# Reshaping an antibody against a Sphingomonas response regulator

The target is a response regulator from Sphingomonas, shown here as a sequence that may be only one domain of it.

Target sequence: MTSSRPAALIVDDQPFIGMVASDILTESGFQTYHAYDARDAAAVLDEHPEIEVVVTEAQLPGDVNGLELCRQVSQLRPDVQLVLTSSDHDLQFTDVPEGARVLHKPYASGELKDVVGASDELEQV

Starting antibody Fv, with heavy chain HC and light chain LC each numbered sequentially: VH: DVQLQQSGAELVRPGASVKLSCKASGYDFTSSFIHWVKQTPVHGLEWIGAILPAVDWNAYSQKFKGKATKTADKSSSTAYMELRSLTSEDSAVYYCTIDNDQGEIFYYWGQGTLVTVSS VL: DIVMTQSPKSMSMSVGERVTLSCKASENVGNFLSWYQQKPEQSPKLLIYGASNRYTGVPDRFTGSGSATDFTLTLSSVQAEDLADYYCGQYLRAPVTFGAGTKLELK

Predicted starting complex, target first:
């Protein structure tokens, strides 16, 4: 394990939501990548093993939605923390991989930071 | 019906500040991003930044950090943009515009506010 | 910042002719590309989003195509009311950036 900067992948087909999430995660010490559907997300994950967090919208365009993406990632990369986001949809815990967190849109900076846990590891400078 | 009614034209002196407004109706103001775009003949269309009123999240183009400050008043459904330390480079038409969750980016634009900075 | 390059800067056409406008991105923007029309003294109006989806009320003579870095807007048969400036804009990554525009004029 190197001391390289951790990375997060944001998967959302709404680019301005992606910009919000990127801003928040950068403040928490992550470098960020943004994908717009599950296929792009899979390619980014394969290219970037330093990704430790995936924040994905539940409803994505294409054949694979965010919930299925989470299931695929949990099998292939169980080391990755999963955050599933949704606009006021009802999500069942039985539908989400164990250990995945759910966050409802719109969310404040603190909500995402708390979910990924990075704010608890940062010391005041 | 969506409407974005912008404040009237401004004639201001260098060094001053101006606060532009964009009053919205006909959609969910708090849950949609409002964007500001500058237009000049020299630089064309330039995105200044976005605000999401529900959580008061702000993003700025790096070029406009320190120049522009965006706010929103949820009770009046009005977005504001203040431009400070005005120079002739700030003379432009400024638009507010919105997107939605269906990917229709900037599907409605305000009528624009002309700002003229004159010495 | 992602640079959007439009060509040509202007063109003169006769009513009924086919027009093709080009927009090239300096980086892969996927399909996160919109086209806007601006008539003199008016605000821009959305024509195409997601590279190829017509916005509500846009005539079917407007067709957007392309992906990644190369995009086109095609008017199958130019009408007099299509005289305007046309801009592309990418919204994949902040800051949102626009091309310099193409002016469409009638002969």

Every structure and every change in binding described here comes from computer prediction; nothing has been measured at the bench.

## 1. HC Phe33 to Leu, HC Ile105 to Ala

Phe33 sits in CDR-H1 and packs against target Phe16, Ile17 and Val20. Ile105, in CDR-H3, also rests on target Phe16. Both mutations trim a nonpolar side chain. If this pair is tested, it should come out about level with the parent sequence, which stays as it is. In the model, Leu33 keeps Phe16 and Val20 but loses Ile17, Ala105 still meets Phe16, and HC Trp57 picks up target Ile24. Probably the surface tolerates the trimming because both replacements remain nonpolar.

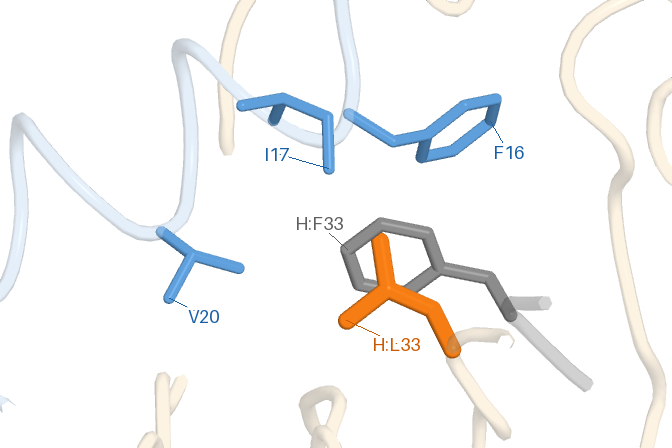
HC Phe33 to Leu beside target Phe16, Ile17 and Val20, with the old side chain in gray, the new one in orange and the target residues in blue. The close-ups each come from a single predicted structure, whose polar contacts are dashed; the discussion ignores those that don't recur across predictions.

## 2. HC Phe33 to Val, HC His35 to Phe

Phe33 is again the residue on target Phe16, Ile17 and Val20. His35, also in CDR-H1, packs on Phe16. This variant is thought to leave the binder far less able to bind the target, so neither mutation is kept. The model gives no trustworthy pose, so new contacts can't be read. One possible reason is that Val is much smaller than Phe and fills less space at position 33, though the His35 change could matter just as much.

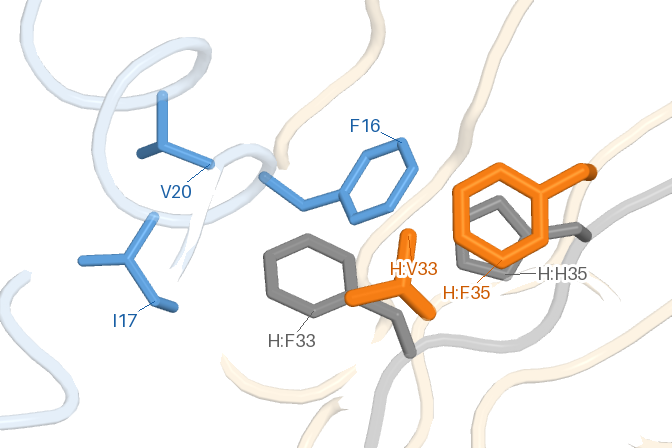
HC Phe33 to Val and HC His35 to Phe, shown with target Phe16, Ile17 and Val20.

## 3. LC Phe32 to Ile, LC Val96 to Ile

On the light chain, Phe32 in CDR-L1 packs on target Pro15 and Tyr36, while Val96 in CDR-L3 packs on Phe16. Together, these mutations are predicted to yield a binder that, compared to the parent sequence, grips the target less firmly. The parent is unchanged. The placement of this variant is too uncertain to show which contacts survive. The extra bulk of Ile at position 96 may crowd the interface, but the pair doesn't separate that from the loss of the ring at position 32.

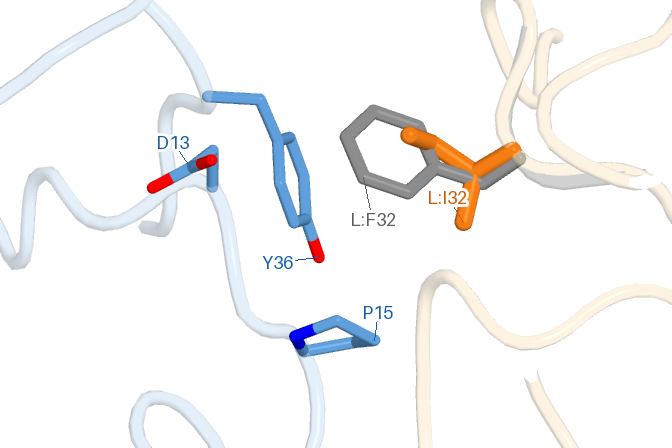
LC Phe32 to Ile, laid onto the earlier design's pose, near target Asp13, Pro15 and Tyr36.

## 4. HC Phe33 to Leu, LC Tyr91 to Leu

Leu returns at HC position 33, where Phe covers target Phe16, Ile17 and Val20. This time it comes with a change at Tyr91, a CDR-L3 residue that packs on target Pro15. Placed in the parent sequence, the pair is expected to shift binding to the target unfavorably, and it is dropped. No reliable pose emerges to explain why. Since Leu33 appears in a level variant in the first trial, losing the aromatic ring at position 91 is a reasonable suspect, but not a proven one.

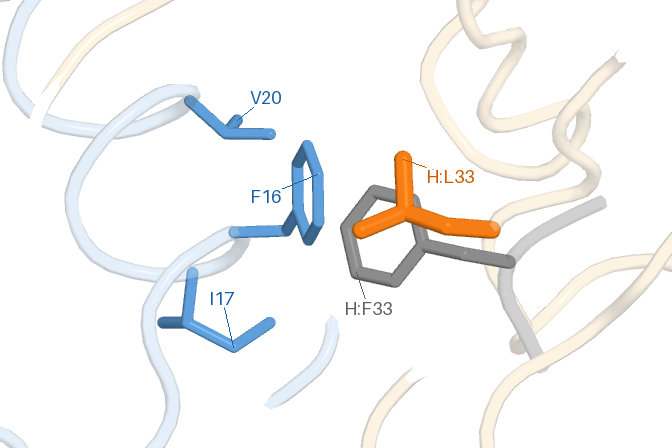
HC Phe33 to Leu, shown with target Phe16, Ile17 and Val20.

## 5. HC Trp57 to Ile, HC Ile105 to Trp

Trp57 lies in CDR-H2 and packs on target Met19 and Val20; Ile105 in CDR-H3 packs on Phe16. One mutation removes a large aromatic side chain and the other adds one. If tested, this variant should come out far behind the parent sequence, which carries on unaltered. Its modelled pose can't be trusted, so the contacts give no explanation. Size is the likely issue: Ile covers less surface than Trp at 57, while Trp at 105 may be too bulky.

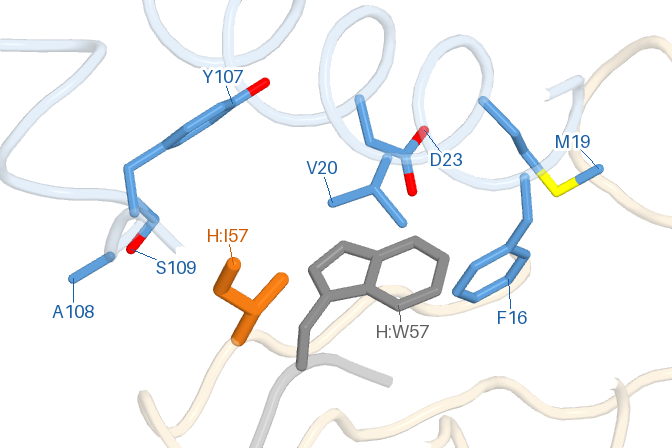
HC Trp57 to Ile in its target surroundings, including Phe16, Met19, Val20 and Asp23.

## 6. LC Leu92 to Phe, LC Val96 to Ala

Both residues are in CDR-L3. Leu92 packs on target Tyr36 and also hydrogen-bonds to it through its own backbone; Val96 packs on Phe16. The variant is thought to leave this binder about as able to bind the target as before, and the parent sequence stands. Phe92 keeps both the packing and the backbone bond, Ala96 still reaches Phe16, and HC Trp47 now packs there too. The likely reason is that both new side chains are nonpolar and preserve the original contacts.

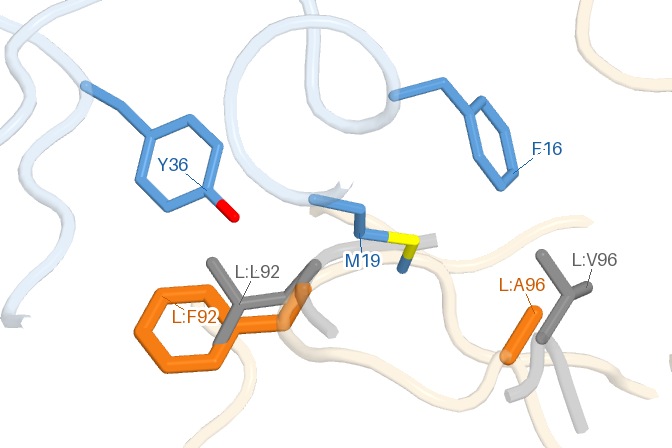
LC Leu92 to Phe and LC Val96 to Ala, with target Phe16, Met19 and Tyr36.

## 7. HC Asp99 to Val, LC Phe32 to Asp

Asp99, in CDR-H3, packs on target Phe16. LC Phe32 covers Pro15 and Tyr36. The two mutations are predicted to yield a binder that, compared to the parent sequence, grips the target less firmly, and they go no further. Val99 holds on to Phe16, but Asp32 has no lasting contact with the target, and HC Val55 loses Ala108. A small, charged side chain is probably a poor stand-in for Phe beside Pro15.

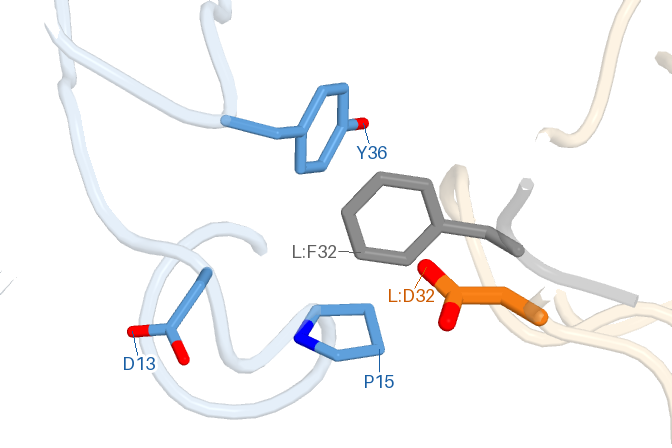
LC Phe32 to Asp near target Asp13, Pro15 and Tyr36.

## 8. HC Phe106 to Leu, LC Tyr91 to His

Phe106 in CDR-H3 packs on target Phe16, and LC Tyr91 packs on Pro15. When placed in the parent sequence, this pair is expected to shift binding to the target unfavorably, so the parent remains. Leu106 loses its hold on the target, His91 only grazes Pro15, and HC Asp99 comes away from Phe16. HC Trp47 and Ala50 do gain contact with Phe16, apparently without making up the difference. Both new side chains are smaller, which may be why they reach less of the surface.

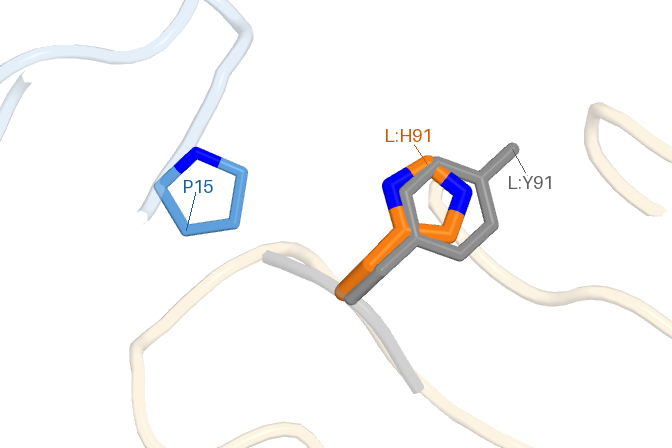
LC Tyr91 to His beside target Pro15, with the old binder laid onto the new pose.

## 9. HC Phe33 to Leu, LC Arg93 to Trp

Phe33 packs on target Phe16, Ile17 and Val20, whereas Arg93 in CDR-L3 makes only glancing contact with Met19. If this variant is tested, it should come out behind the parent sequence, which is retained. Leu33 now keeps only Phe16, and Trp93 touches Met19 as lightly as Arg did. The large Trp may add bulk without earning any contact, though the weaker footing at position 33 could also contribute.

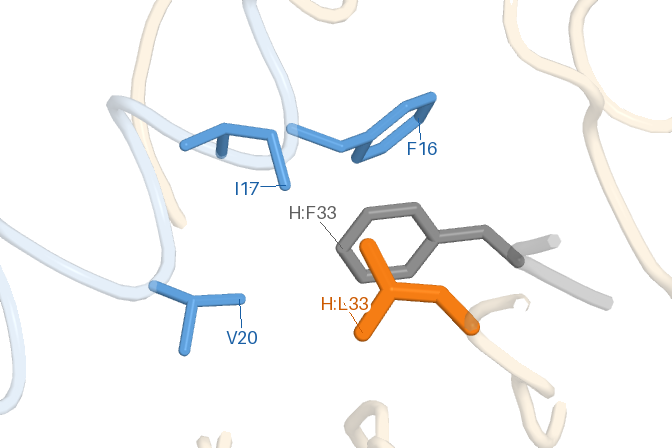
HC Phe33 to Leu, shown with target Phe16, Ile17 and Val20.

## 10. HC Phe33 to Ile, LC Tyr91 to Phe

Here the residue on target Phe16, Ile17 and Val20 becomes Ile, and the one on Pro15 loses its hydroxyl but keeps its ring. The variant is thought to leave this binder about as able to bind the target as the parent sequence, which isn't replaced. Ile33 keeps Phe16 and Ile17, while Phe91 holds Pro15 and adds Phe16. HC Trp47 also gains Phe16, and LC Asn31 packs on Asp40 and bonds to it through its backbone. In exchange, HC Val55 loses Ala108 and HC Ile105 loses Phe16. Keeping both positions nonpolar and bulky probably helps preserve the balance.

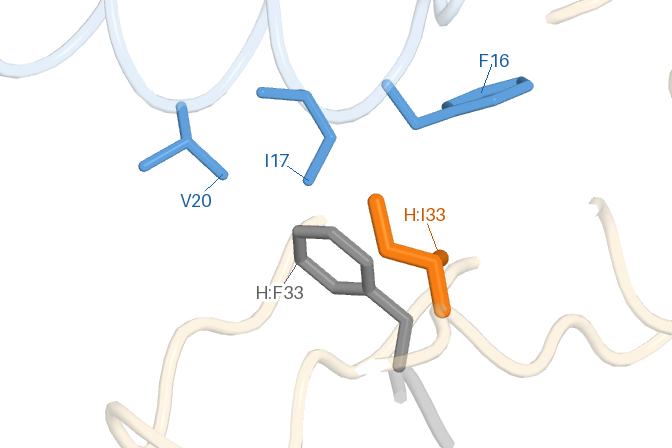
HC Phe33 to Ile, shown with target Phe16, Ile17 and Val20.

## 11. HC Phe33 to Tyr, HC Phe106 to Ile

Both Phe residues pack on target Phe16, with Phe33 also covering Ile17 and Val20. This variant is predicted to yield a binder that, compared to the parent sequence, grips the target less firmly. Neither mutation is adopted. There is no dependable pose to inspect. Tyr33 would bring a polar hydroxyl to a nonpolar patch, which may be costly, but the lost ring at position 106 is an equally open explanation.

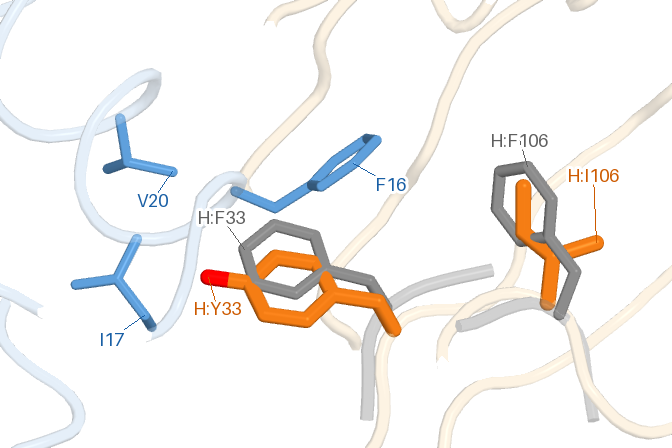
HC Phe33 to Tyr and HC Phe106 to Ile, with target Phe16, Ile17 and Val20.

## 12. LC Phe32 to Trp, LC Val96 to Trp

Phe32 packs on target Pro15 and Tyr36, and Val96 on Phe16. Both become the largest natural side chain. In the parent sequence, this pair is expected to shift binding to the target very unfavorably, and it is set aside. The model can't settle on a pose. Overcrowding is the plausible cause, especially at 96, where a small Val gives way to Trp.

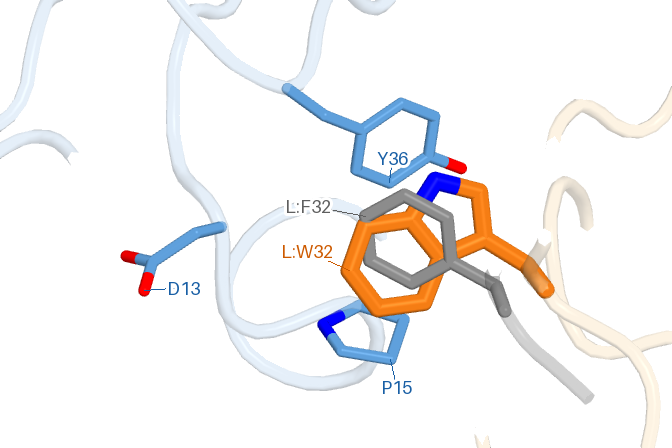
LC Phe32 to Trp near target Asp13, Pro15 and Tyr36.

## 13. LC Phe32 to Ile, LC Ala94 to Gly

Phe32 covers target Pro15 and Tyr36; Ala94, in CDR-L3, packs on Met19. If tested, this variant should come out about level with the parent sequence, which keeps its place. Ile32 loses steady contact and Gly94 merely skims Met19, but the whole pose shifts. HC Trp47 gains Met19 and HC Trp57 gains Ile17 and Pro106, while HC Val55 loses Ala108. The new heavy-chain packing may offset what the light chain gives up.

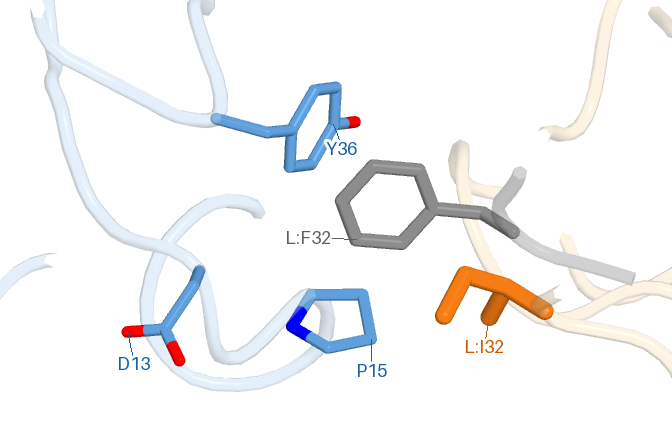
LC Phe32 to Ile near target Asp13, Pro15 and Tyr36.

## 14. HC Ser31 to Ala, LC Gly30 to Tyr

Neither Ser31 in CDR-H1 nor Gly30 in CDR-L1 has a steady contact with the target. The variant is thought to leave this binder better able to bind the target, and both mutations join the parent sequence. Ala31 lightly touches target Pro106, and Tyr30 lightly touches Tyr36. HC Trp47 gains Phe16, yet HC Asp99, Ile105 and Phe106 all lose it. These contacts don't clearly explain the improvement, though an added aromatic side chain near Tyr36 may help.

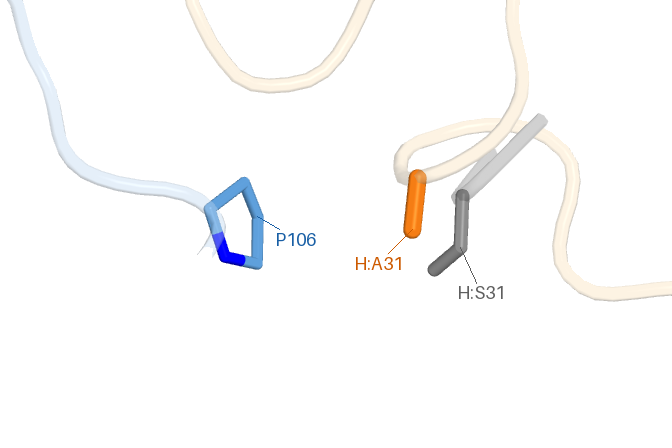
HC Ser31 to Ala beside target Pro106.

## 15. HC Ser32 to Asp, HC Asp101 to Asn

Ser32 in CDR-H1 has no steady target contact. Asp101, in CDR-H3, hydrogen-bonds to target Gln14 through its backbone. The pair is predicted to yield a binder that grips the target about as firmly as the parent sequence, so neither mutation is carried forward. Asp32 remains without steady contact, and Asn101 keeps the bond to Gln14. That fits the chemistry: a backbone bond need not depend on the side chain's charge.

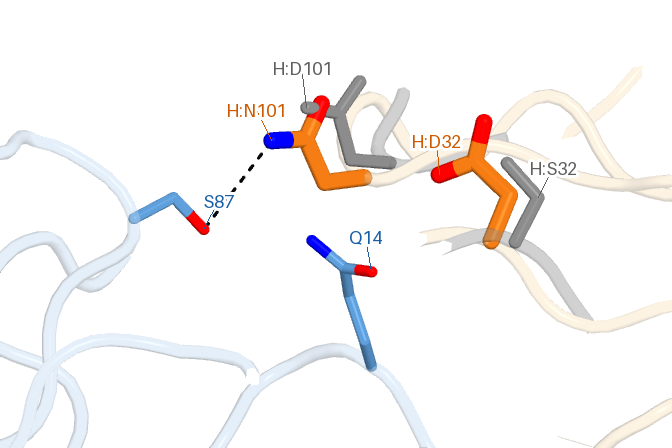
HC Ser32 to Asp and HC Asp101 to Asn, with target Gln14 and Ser87.

## 16. HC Asp101 to Asn, LC Ala94 to Tyr

Asn101 returns, again replacing a residue whose backbone bonds to target Gln14. Its partner mutation is at Ala94, which packs on Met19. Placed in the parent sequence, the pair is expected to shift binding to the target favorably, and both mutations are adopted. Asn101 keeps its backbone bond. Tyr94 packs on Phe16 and Met19 and forms a hydrogen bond with Asp23, while LC Tyr30 now packs on Tyr36 and LC Arg93 on Met19. Tyr94 probably contributes through its ring and polar hydroxyl, though its effect isn't isolated from that of Asn101.

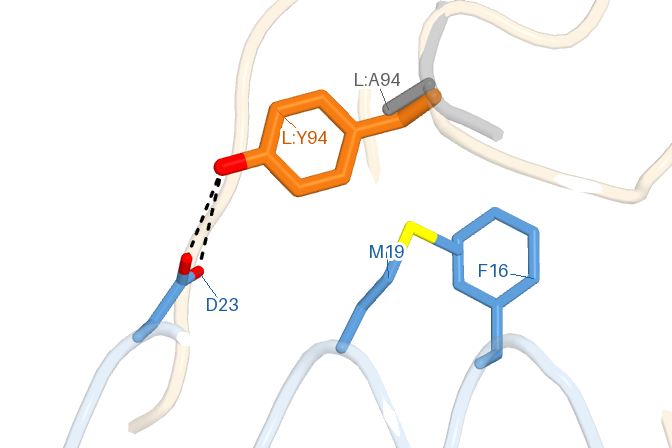
LC Ala94 to Tyr beside target Phe16, Met19 and Asp23.

## The overall best

The sixteenth variant is the overall best, with a large predicted improvement over the starting antibody. It carries HC Ser31 to Ala, HC Asp101 to Asn, LC Gly30 to Tyr and LC Ala94 to Tyr.

Final sequence: VH: DVQLQQSGAELVRPGASVKLSCKASGYDFTASFIHWVKQTPVHGLEWIGAILPAVDWNAYSQKFKGKATKTADKSSSTAYMELRSLTSEDSAVYYCTIDNNQGEIFYYWGQGTLVTVSS VL: DIVMTQSPKSMSMSVGERVTLSCKASENVYNFLSWYQQKPEQSPKLLIYGASNRYTGVPDRFTGSGSATDFTLTLSSVQAEDLADYYCGQYLRYPVTFGAGTKLELK

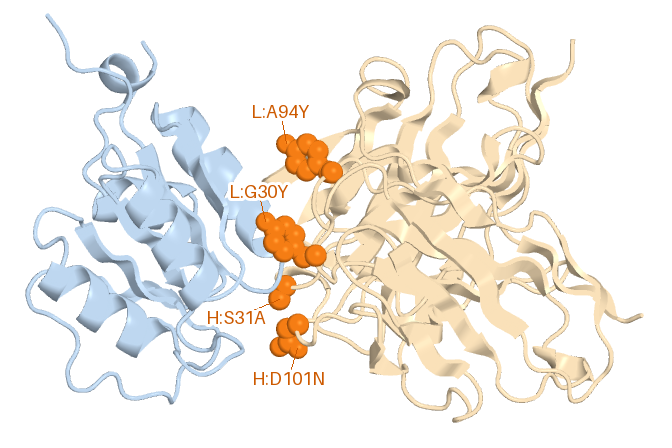
The whole final complex, with the target in pale blue, the binder in pale orange and the side chains that differ from the start as orange spheres.

## What this target wants from a binder

The predictions favor a broad, mostly nonpolar surface around target Phe16, bordered by Pro15, Ile17, Met19 and Val20. HC position 33 suits a large nonpolar side chain: Phe is the safe choice, Leu and Ile are tolerated in some pairings, and Val and Tyr appear only in weaker variants. HC Trp57 and Phe106 look worth keeping, though their replacements were never tested alone.

On the light chain, position 91 favors Tyr or Phe against Pro15. Position 96 favors something small, such as Val or Ala; Ile and Trp appear there only in losing pairs. Position 92 accepts Leu or Phe beside Tyr36. Phe32 remains in the best design, but its role is less certain, since Ile gives mixed results. Asp and Trp there both come with losses.

The clearest opportunity is at the edge of the nonpolar patch. Tyr at LC 94 can combine packing on Phe16 and Met19 with a hydrogen bond to Asp23, and Tyr at LC 30 can pack on Tyr36. At HC 101, the backbone bond to Gln14 matters more visibly than the side chain, and Asn keeps it.

The predictions advise against putting charge where Phe32 meets Pro15, or adding bulk at tight positions such as LC 96. Because the mutations were made in pairs, these remain guides to test rather than settled rules.